Q: The target is elongation factor Tu from Variovorax sp.: MLTTLTTDTVVPDIVVELRLLPTSRGGRMSPIRRGEYRAVFGVEGQYFSCRLFVSMPDGMAPGEVAHFGVQFLVPQVALPFFGVGTRFTLWDHRTIGRGVVLGVPGR

The starting minibinder is: MTRFEQYISDAEWLLRMLRETKDDPKFAGAHASEPFDVLLGAAKLKEDKELTRQIAELAIEVYTAAGYDVPVVAKKIEAVIEALQK

Predicted complex (target, then binder):
Amino acid sequence: MLTTLTTDTVVPDIVVELRLLPTSRGGRMSPIRRGEYRAVFGVEGQYFSCRLFVSMPDGMAPGEVAHFGVQFLVPQVALPFFGVGTRFTLWDHRTIGRGVVLGVPGR
Amino acid sequence: MTRFEQYISDAEWLLRMLRETKDDPKFAGAHASEPFDVLLGAAKLKEDKELTRQIAELAIEVYTAAGYDVPVVAKKIEAVIEALQK
């Protein structure tokens, strides 16, 4: 099921599709657990900390693709780098995935 | 979770990341600078003008240094987090 994950009280800064690298390609050894998850998006040699919410009961496993609403920790600095179609890397101590911006709800 | 609590949680995560990734210049830069924007948000929300000024001064010191010592910056961030919660 395609789902844009948002909180009831917060409009996300961007909506993305994330694809986790398989474990065999250097991705995570275990799923990202259900709940709040913080990581870093890399684009154009810049790195921006963010948070998202994994609503899937079993979390998000290596190799999976899913859609998320994402909030940046410092959105005013990050947002100029992320437009619809922008491709980025997902970092948590190392590259563990990649994604593309599907929407920017405030625009 | 309140907006203040979210700021504190984000700053604590950034502090952990700064310490855990200190040897990677890509992450050290982001994790050293983002905390000050987050902590300024928290201090302003609390309407603590003196702490807001102190955080701004620390941010300038870090941003203008030719380089920064991650353990020193991390301790400064930690102290501000503690001060905000008193």

A: All structures and binding outcomes discussed here are computed predictions, not measurements.

Q: The first mutant is F27L/P35L, in the binder's second helix. Phe27 lies against the target's Val40 and Trp91, while Pro35 makes no lasting contact. How would these swaps change the interaction?

A: They are predicted to strengthen it greatly, so this mutant becomes the incumbent, the design that further swaps build on. Leu27 rests against the target's Tyr47 instead, Leu35 stays clear, and the binder's Met17 loses contact with target His93. Removing a proline may steady the helix, but neither swap can be credited alone.

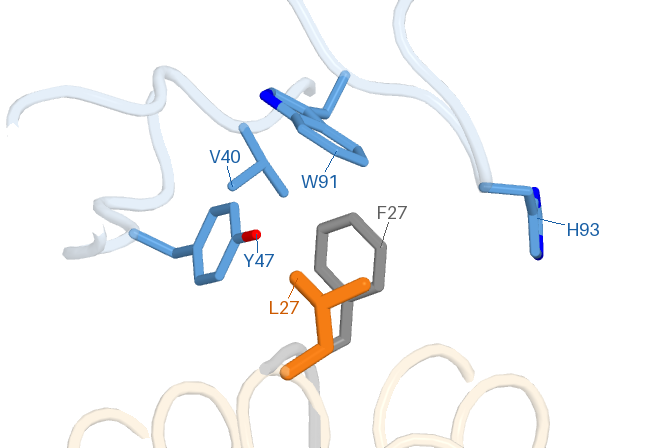
F27L, with the old side chain in gray, the new one in orange, and target residues Val40, Tyr47, Trp91 and His93 in blue. Here and below, any dashes link polar atoms that lie close in one sampled model; the description keeps to bonds found in a majority of the models.

Q: Glu20, in the binder's first helix, hydrogen-bonds to the target's His93. Would E20D be preferred over the incumbent?

A: No, neither is predicted to bind better, and the incumbent stays. Asp20 keeps the hydrogen bond and lies against His93, while the binder's Met17 and Leu27 pick up target His93 and Trp91, respectively. The shorter acid seems to do the same job.

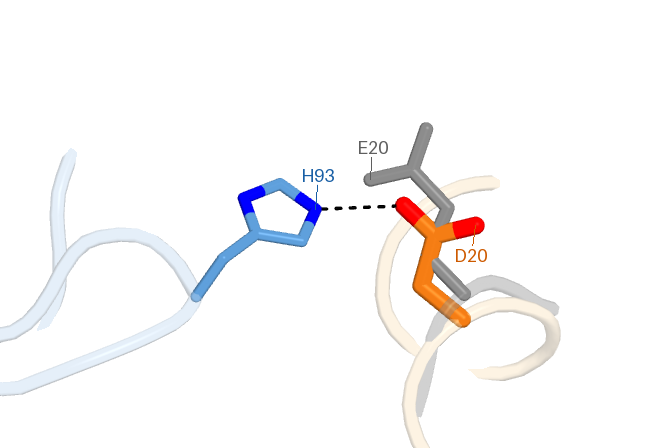
E20D beside the target's His93.

Q: E20Y/E34D changes that same His93 partner along with the binder's Glu34, which hydrogen-bonds to the backbone and side chain of target Ser49 and touches Val74. How does this mutant compare with the incumbent?

A: It is predicted to bind more weakly and is dropped. Tyr20 trades its hydrogen bond for contact with the target's Trp91 and His93 rings. Asp34 keeps the hydrogen bonds but no longer fits closely against Ser49. Either loss might outweigh the contacts gained by the binder's Met17, Thr21 and Leu27.

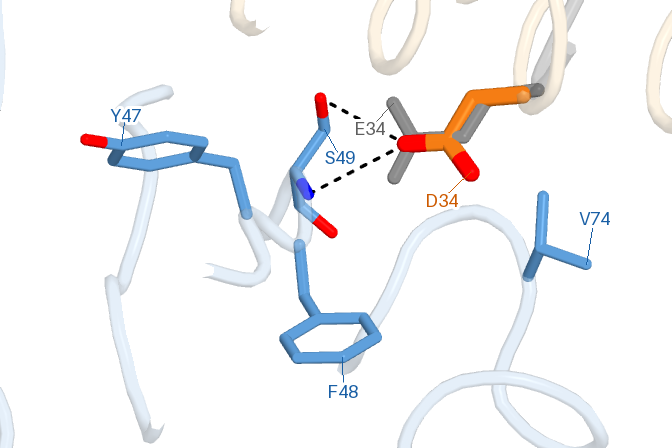
E34D among the target's Tyr47, Phe48, Ser49 and Val74.

Q: Lys26, in the binder's second helix, hydrogen-bonds to the backbone of target Gly45. Tell me whether K26L gains or loses affinity.

A: Neither; predicted affinity is about the same, so Lys26 stays. Leu26 cannot form that bond and only grazes the target's Tyr47. The bond probably contributes little, as is common where water competes for the same groups.

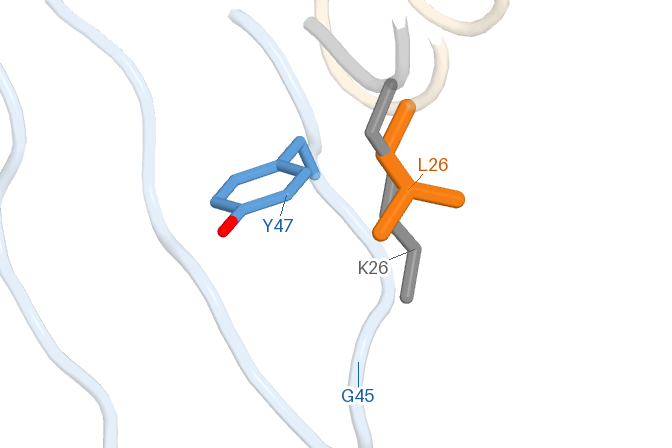
K26L near the target's Gly45 and Tyr47.

Q: The binder's Gln6, in the first helix, touches target Arg51, and its loop residue Glu47 has no regular partner on the target. How would Q6R/E47G change the interaction?

A: It is expected to strengthen it, and both swaps are carried forward. Arg6 still touches Arg51 and adds a salt bridge to the target's Glu36. That pairing may outweigh repulsion from the target's nearby Arg38 and Arg51. Gly47 makes no steady contact, though an effect through the loop or overall charge is possible.

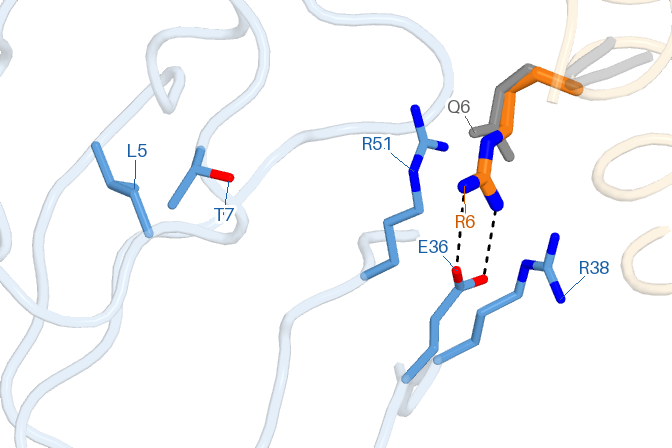
Q6R with the target's Glu36, Arg38 and Arg51.

Q: The binder's Asp10, in the first helix, forms salt bridges with target Arg38 and Arg51 and touches Leu73. Its Ala30, in the second, just brushes target Tyr47. Would D10E/A30R be preferred?

A: No, the incumbent is predicted to bind far better. The mutant cannot be placed reliably on the target, so its contacts are unknown. A longer acid might fit the arginine pair poorly, or Arg30 might crowd Tyr47.

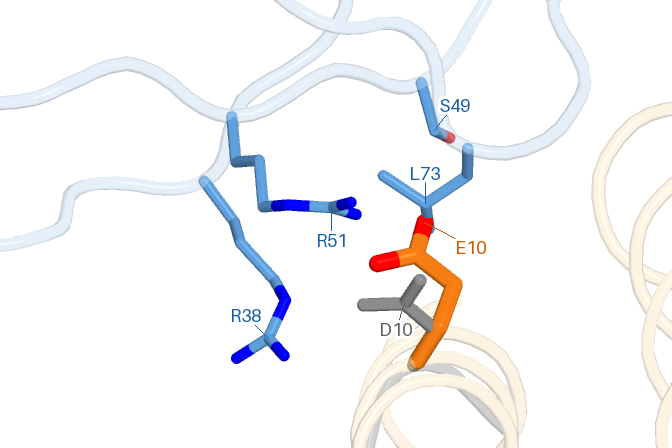
D10E, overlaid on the incumbent's pose, with the target's Arg38, Ser49, Arg51 and Leu73.

Q: D10E/E20R lengthens that same acid and replaces the binder's Glu20, the partner of target His93. Describe how it binds compared with the incumbent.

A: It binds far more weakly in the prediction and is set aside. Glu10 keeps the target's Arg51 and Leu73 but loses the salt bridge to Arg38, while Arg20 still hydrogen-bonds to His93. The missing bridge is a plausible cause, although the charge reversal at position 20 could also matter.

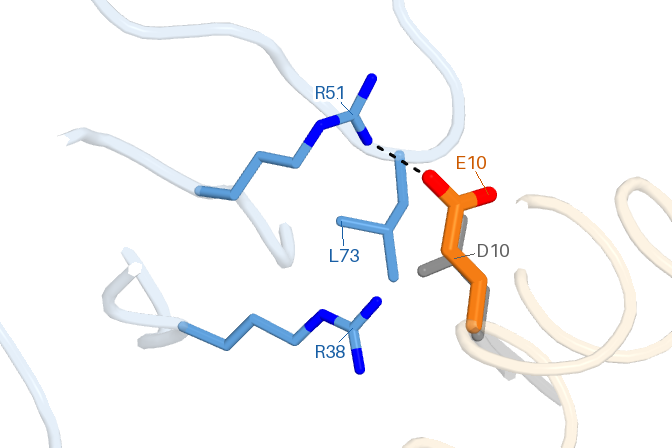
D10E facing the target's Arg38, Arg51 and Leu73.

Q: The binder's Arg6 pairs with target Glu36, and its Trp13, further along the first helix, lies across the target's Arg38, Ala39, Ser49 and Leu73. Does R6K/W13Q gain or lose affinity?

A: It loses a great deal of predicted affinity, and no dependable binding arrangement emerges. Lysine keeps the positive charge, whereas glutamine cannot supply tryptophan's broad, flat surface. That makes W13Q the likelier cause, though the swaps are not separated.

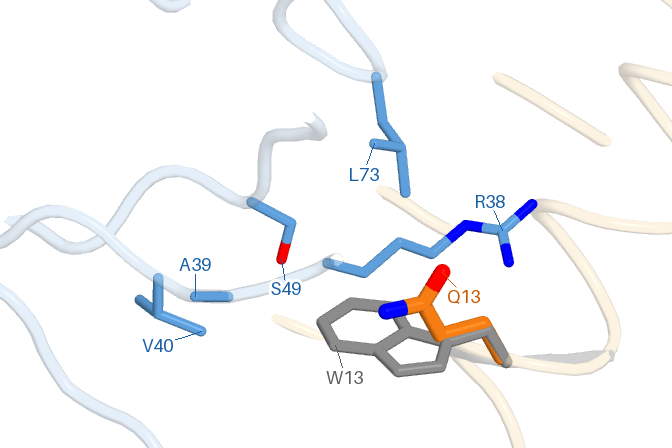
W13Q, superimposed on the incumbent's pose, with the target's Arg38, Ala39, Val40, Ser49 and Leu73.

Q: The binder's Ser9 hydrogen-bonds to target Arg38, and its Glu34 to target Ser49. How would S9N/E34Q change the interaction?

A: It is predicted to weaken it sharply, so neither swap is kept. Asn9 hardly reaches Arg38. Gln34 still bonds to Ser49, adds a bond to the backbone of target Tyr47 and touches Phe48. The lost Ser9 bond or the lost negative charge may be responsible; new hydrogen bonds do not guarantee a better design.

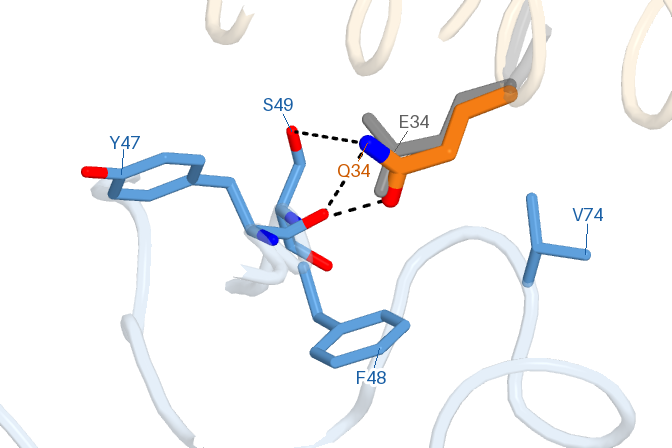
E34Q alongside the target's Tyr47, Phe48, Ser49 and Val74.

Q: Leu40, in the binder's second helix, has no persistent contact with the target. Would L40I be preferred over the incumbent?

A: No, their computed binding is about equal, and Leu40 stays. Ile40 is also away from the interface, which probably explains the tolerance. The bond from binder Lys26 to target Gly45 disappears, again without evident cost.

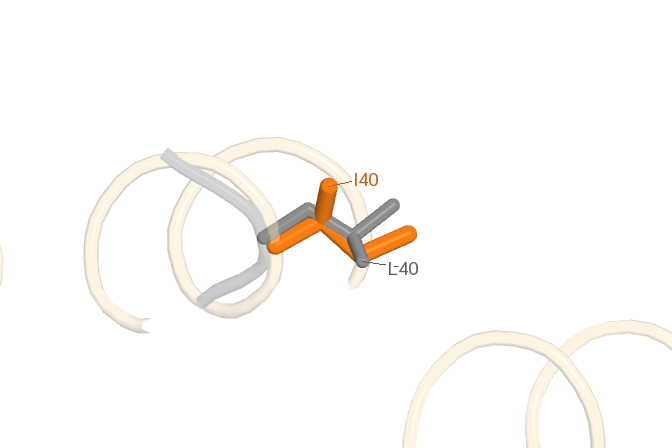
L40I, with no target residue close enough to be drawn.

Q: T21I/E34F replaces the binder's Thr21, a first-helix residue without a steady target partner, and Glu34, which engages target Ser49 and Val74. Describe its binding relative to the incumbent.

A: It is expected to bind far more weakly, and its position on the target is too uncertain to give contacts. A phenylalanine side chain cannot hydrogen-bond to Ser49 and may be too bulky here, though Ile21 could share the blame.

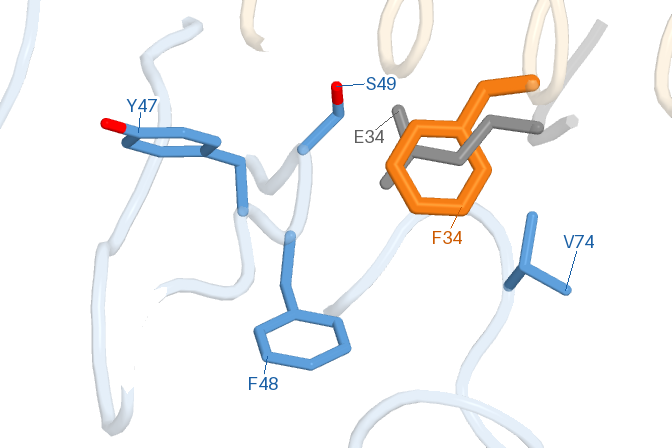
E34F with the target's Tyr47, Phe48, Ser49 and Val74.

Q: His31, in the binder's second helix, only skims the target's Val40 and Ser49. Tell me whether H31F gains or loses affinity.

A: It gains predicted affinity and becomes the incumbent. Phe31 settles against the target's Val40 and Trp91, and binder Met17 regains target His93. This swap comes alone, so the gain belongs to it. A nonpolar ring probably covers that hydrophobic patch better than the smaller, polar histidine.

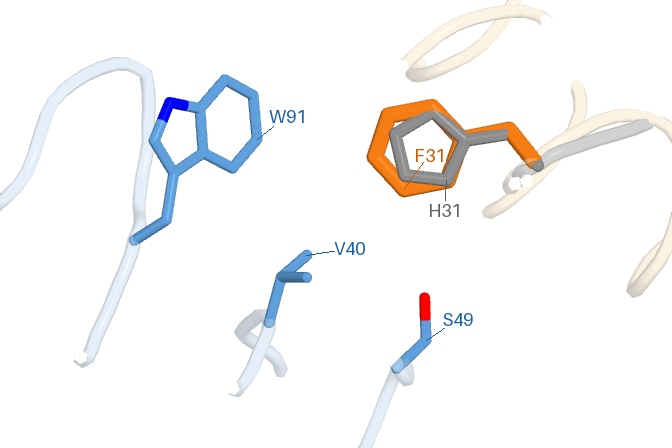
H31F beside the target's Val40, Ser49 and Trp91.

Q: The binder's Asp10 bridges target Arg38 and Arg51, and its Met17 touches target His93. How would D10Y/M17W change the interaction?

A: Modelled binding becomes much weaker, and the incumbent stands. There is no trustworthy placement to inspect. Tyrosine lacks the charge that complements the arginines, and either large ring might obstruct the first helix's approach.

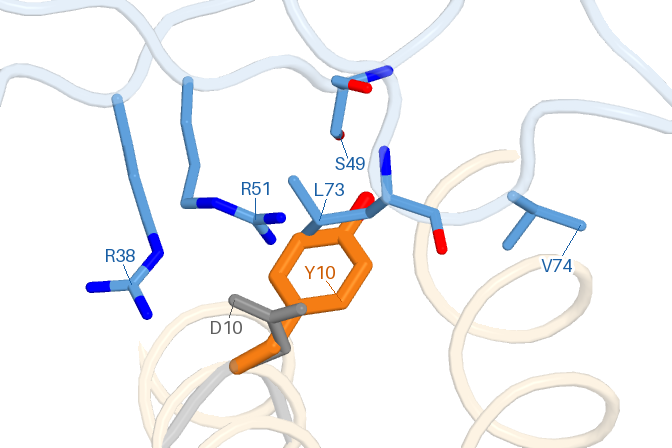
D10Y, laid over the incumbent's pose, with the target's Arg38, Ser49, Arg51, Leu73 and Val74.

Q: D10N/E20Q turns two binder acids into amides, one facing the target's arginine pair and the other its His93. Would this mutant be preferred?

A: No, the predictions strongly favor the incumbent. Asn10 hydrogen-bonds to target Arg38 and touches Leu73, but the salt bridges are gone. Gln20 keeps its bond to His93, while binder Met17 loses contact there. Asparagine is close to aspartate in shape, which suggests that charge matters at position 10, although E20Q may contribute.

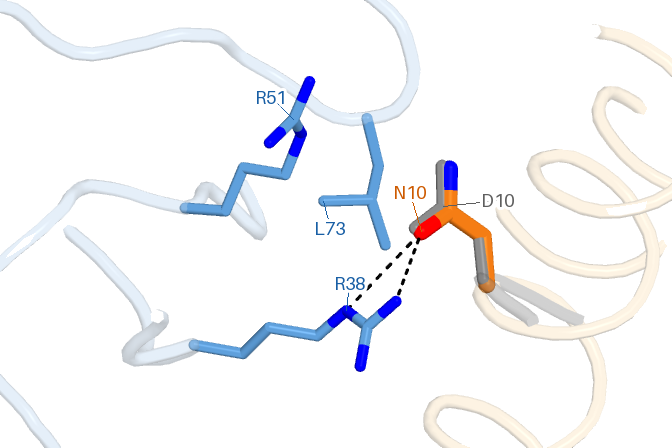
D10N near the target's Arg38, Arg51 and Leu73.

Q: The binder's Lys26 now contacts target Gly45 and Tyr47, and its Asp37, also in the second helix, rests against target Val74. How does K26R/D37Y bind compared with the incumbent?

A: It is predicted to bind about as well and is not adopted. Arg26 loses the Gly45 bond and only brushes Tyr47, while Tyr37 reaches the target's Val77 as well as Val74. The effects may cancel, or both positions may simply be tolerant.

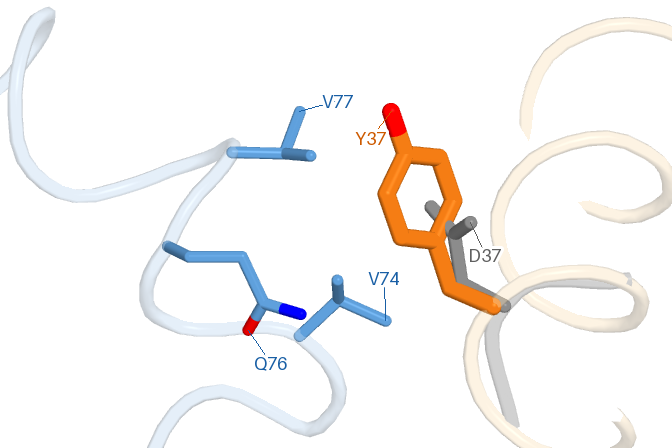
D37Y with the target's Val74, Gln76 and Val77.

Q: The binder's Leu27 now lies against target Tyr47 and Trp91, and its Glu34 still bonds to target Ser49. Does L27W/E34M gain or lose affinity?

A: It loses heavily in computed affinity. Trp27 adds contact with target Val40, and target Trp91 gains binder Met17 as a neighbor while losing Thr21. Met34 touches the target's Phe48 and Ser49 but makes no hydrogen bonds. Extra nonpolar contact apparently cannot replace what glutamate provides, though the bulk of Trp27 might itself be costly.

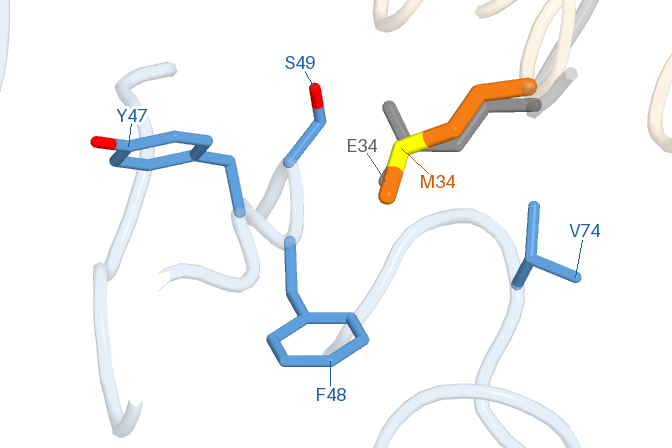
E34M among the target's Tyr47, Phe48, Ser49 and Val74.

Q: The binder's Asp10 pairs with the target's arginines, and its Trp13 covers target Arg38, Ala39, Ser49 and Leu73. How would D10A/W13F change the interaction?

A: It is predicted to weaken it greatly, leaving no reliable picture of the complex. Alanine cannot form salt bridges and phenylalanine offers a smaller ring, so the mutant plausibly undermines neighboring parts of the same site.

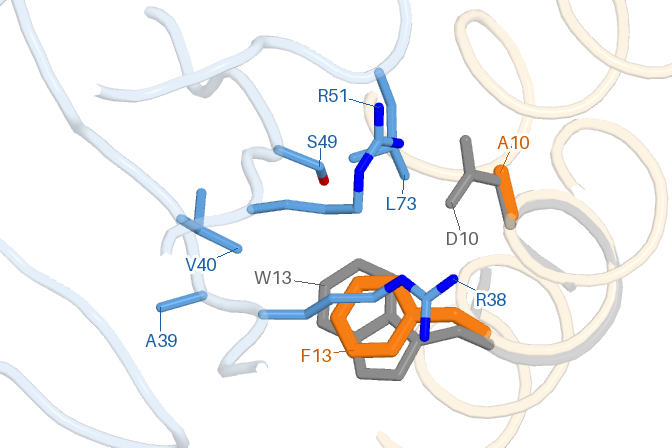
D10A/W13F, overlaid on the incumbent's pose, with the target's Arg38, Ala39, Val40, Ser49, Arg51 and Leu73.

Q: Which design comes out best overall?

A: The one carrying Q6R/F27L/H31F/P35L/E47G, which has a confidently modelled interface and is predicted to bind far better than the start: MTRFERYISDAEWLLRMLRETKDDPKLAGAFASELFDVLLGAAKLKGDKELTRQIAELAIEVYTAAGYDVPVVAKKIEAVIEALQK

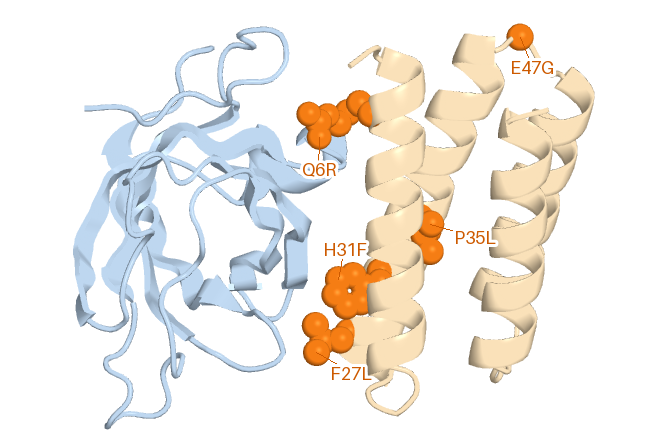
The whole final complex, with the target in pale blue, the binder in pale orange and the side chains that differ from the start as orange spheres.

Q: What does this target want from a binder?

A: On the first helix, the predictions favor a short acid, Asp10, against the target's Arg38 and Arg51, and a broad aromatic, Trp13, over target Arg38, Ala39, Ser49 and Leu73. Nearby, the favored design has Ser9 hydrogen-bonding to target Arg38 and Arg6 reaching target Glu36.

On the second helix, they favor Glu34 bonding to target Ser49 and a nonpolar ring, Phe31, against target Val40 and Trp91. Leucines at binder positions 27 and 35 are favored as a pair, the former meeting target Tyr47 and Trp91 and the latter replacing a proline. Binder positions 26, 37 and 40 appear tolerant of the swaps tried, and position 20 accepts either acid.

The predictions argue against lengthening or neutralizing Asp10, shrinking Trp13, and shortening or neutralizing Glu34. Each of those swaps comes with a second one, so their individual costs are inferred, but every mutant that alters one of these residues is predicted to bind more weakly.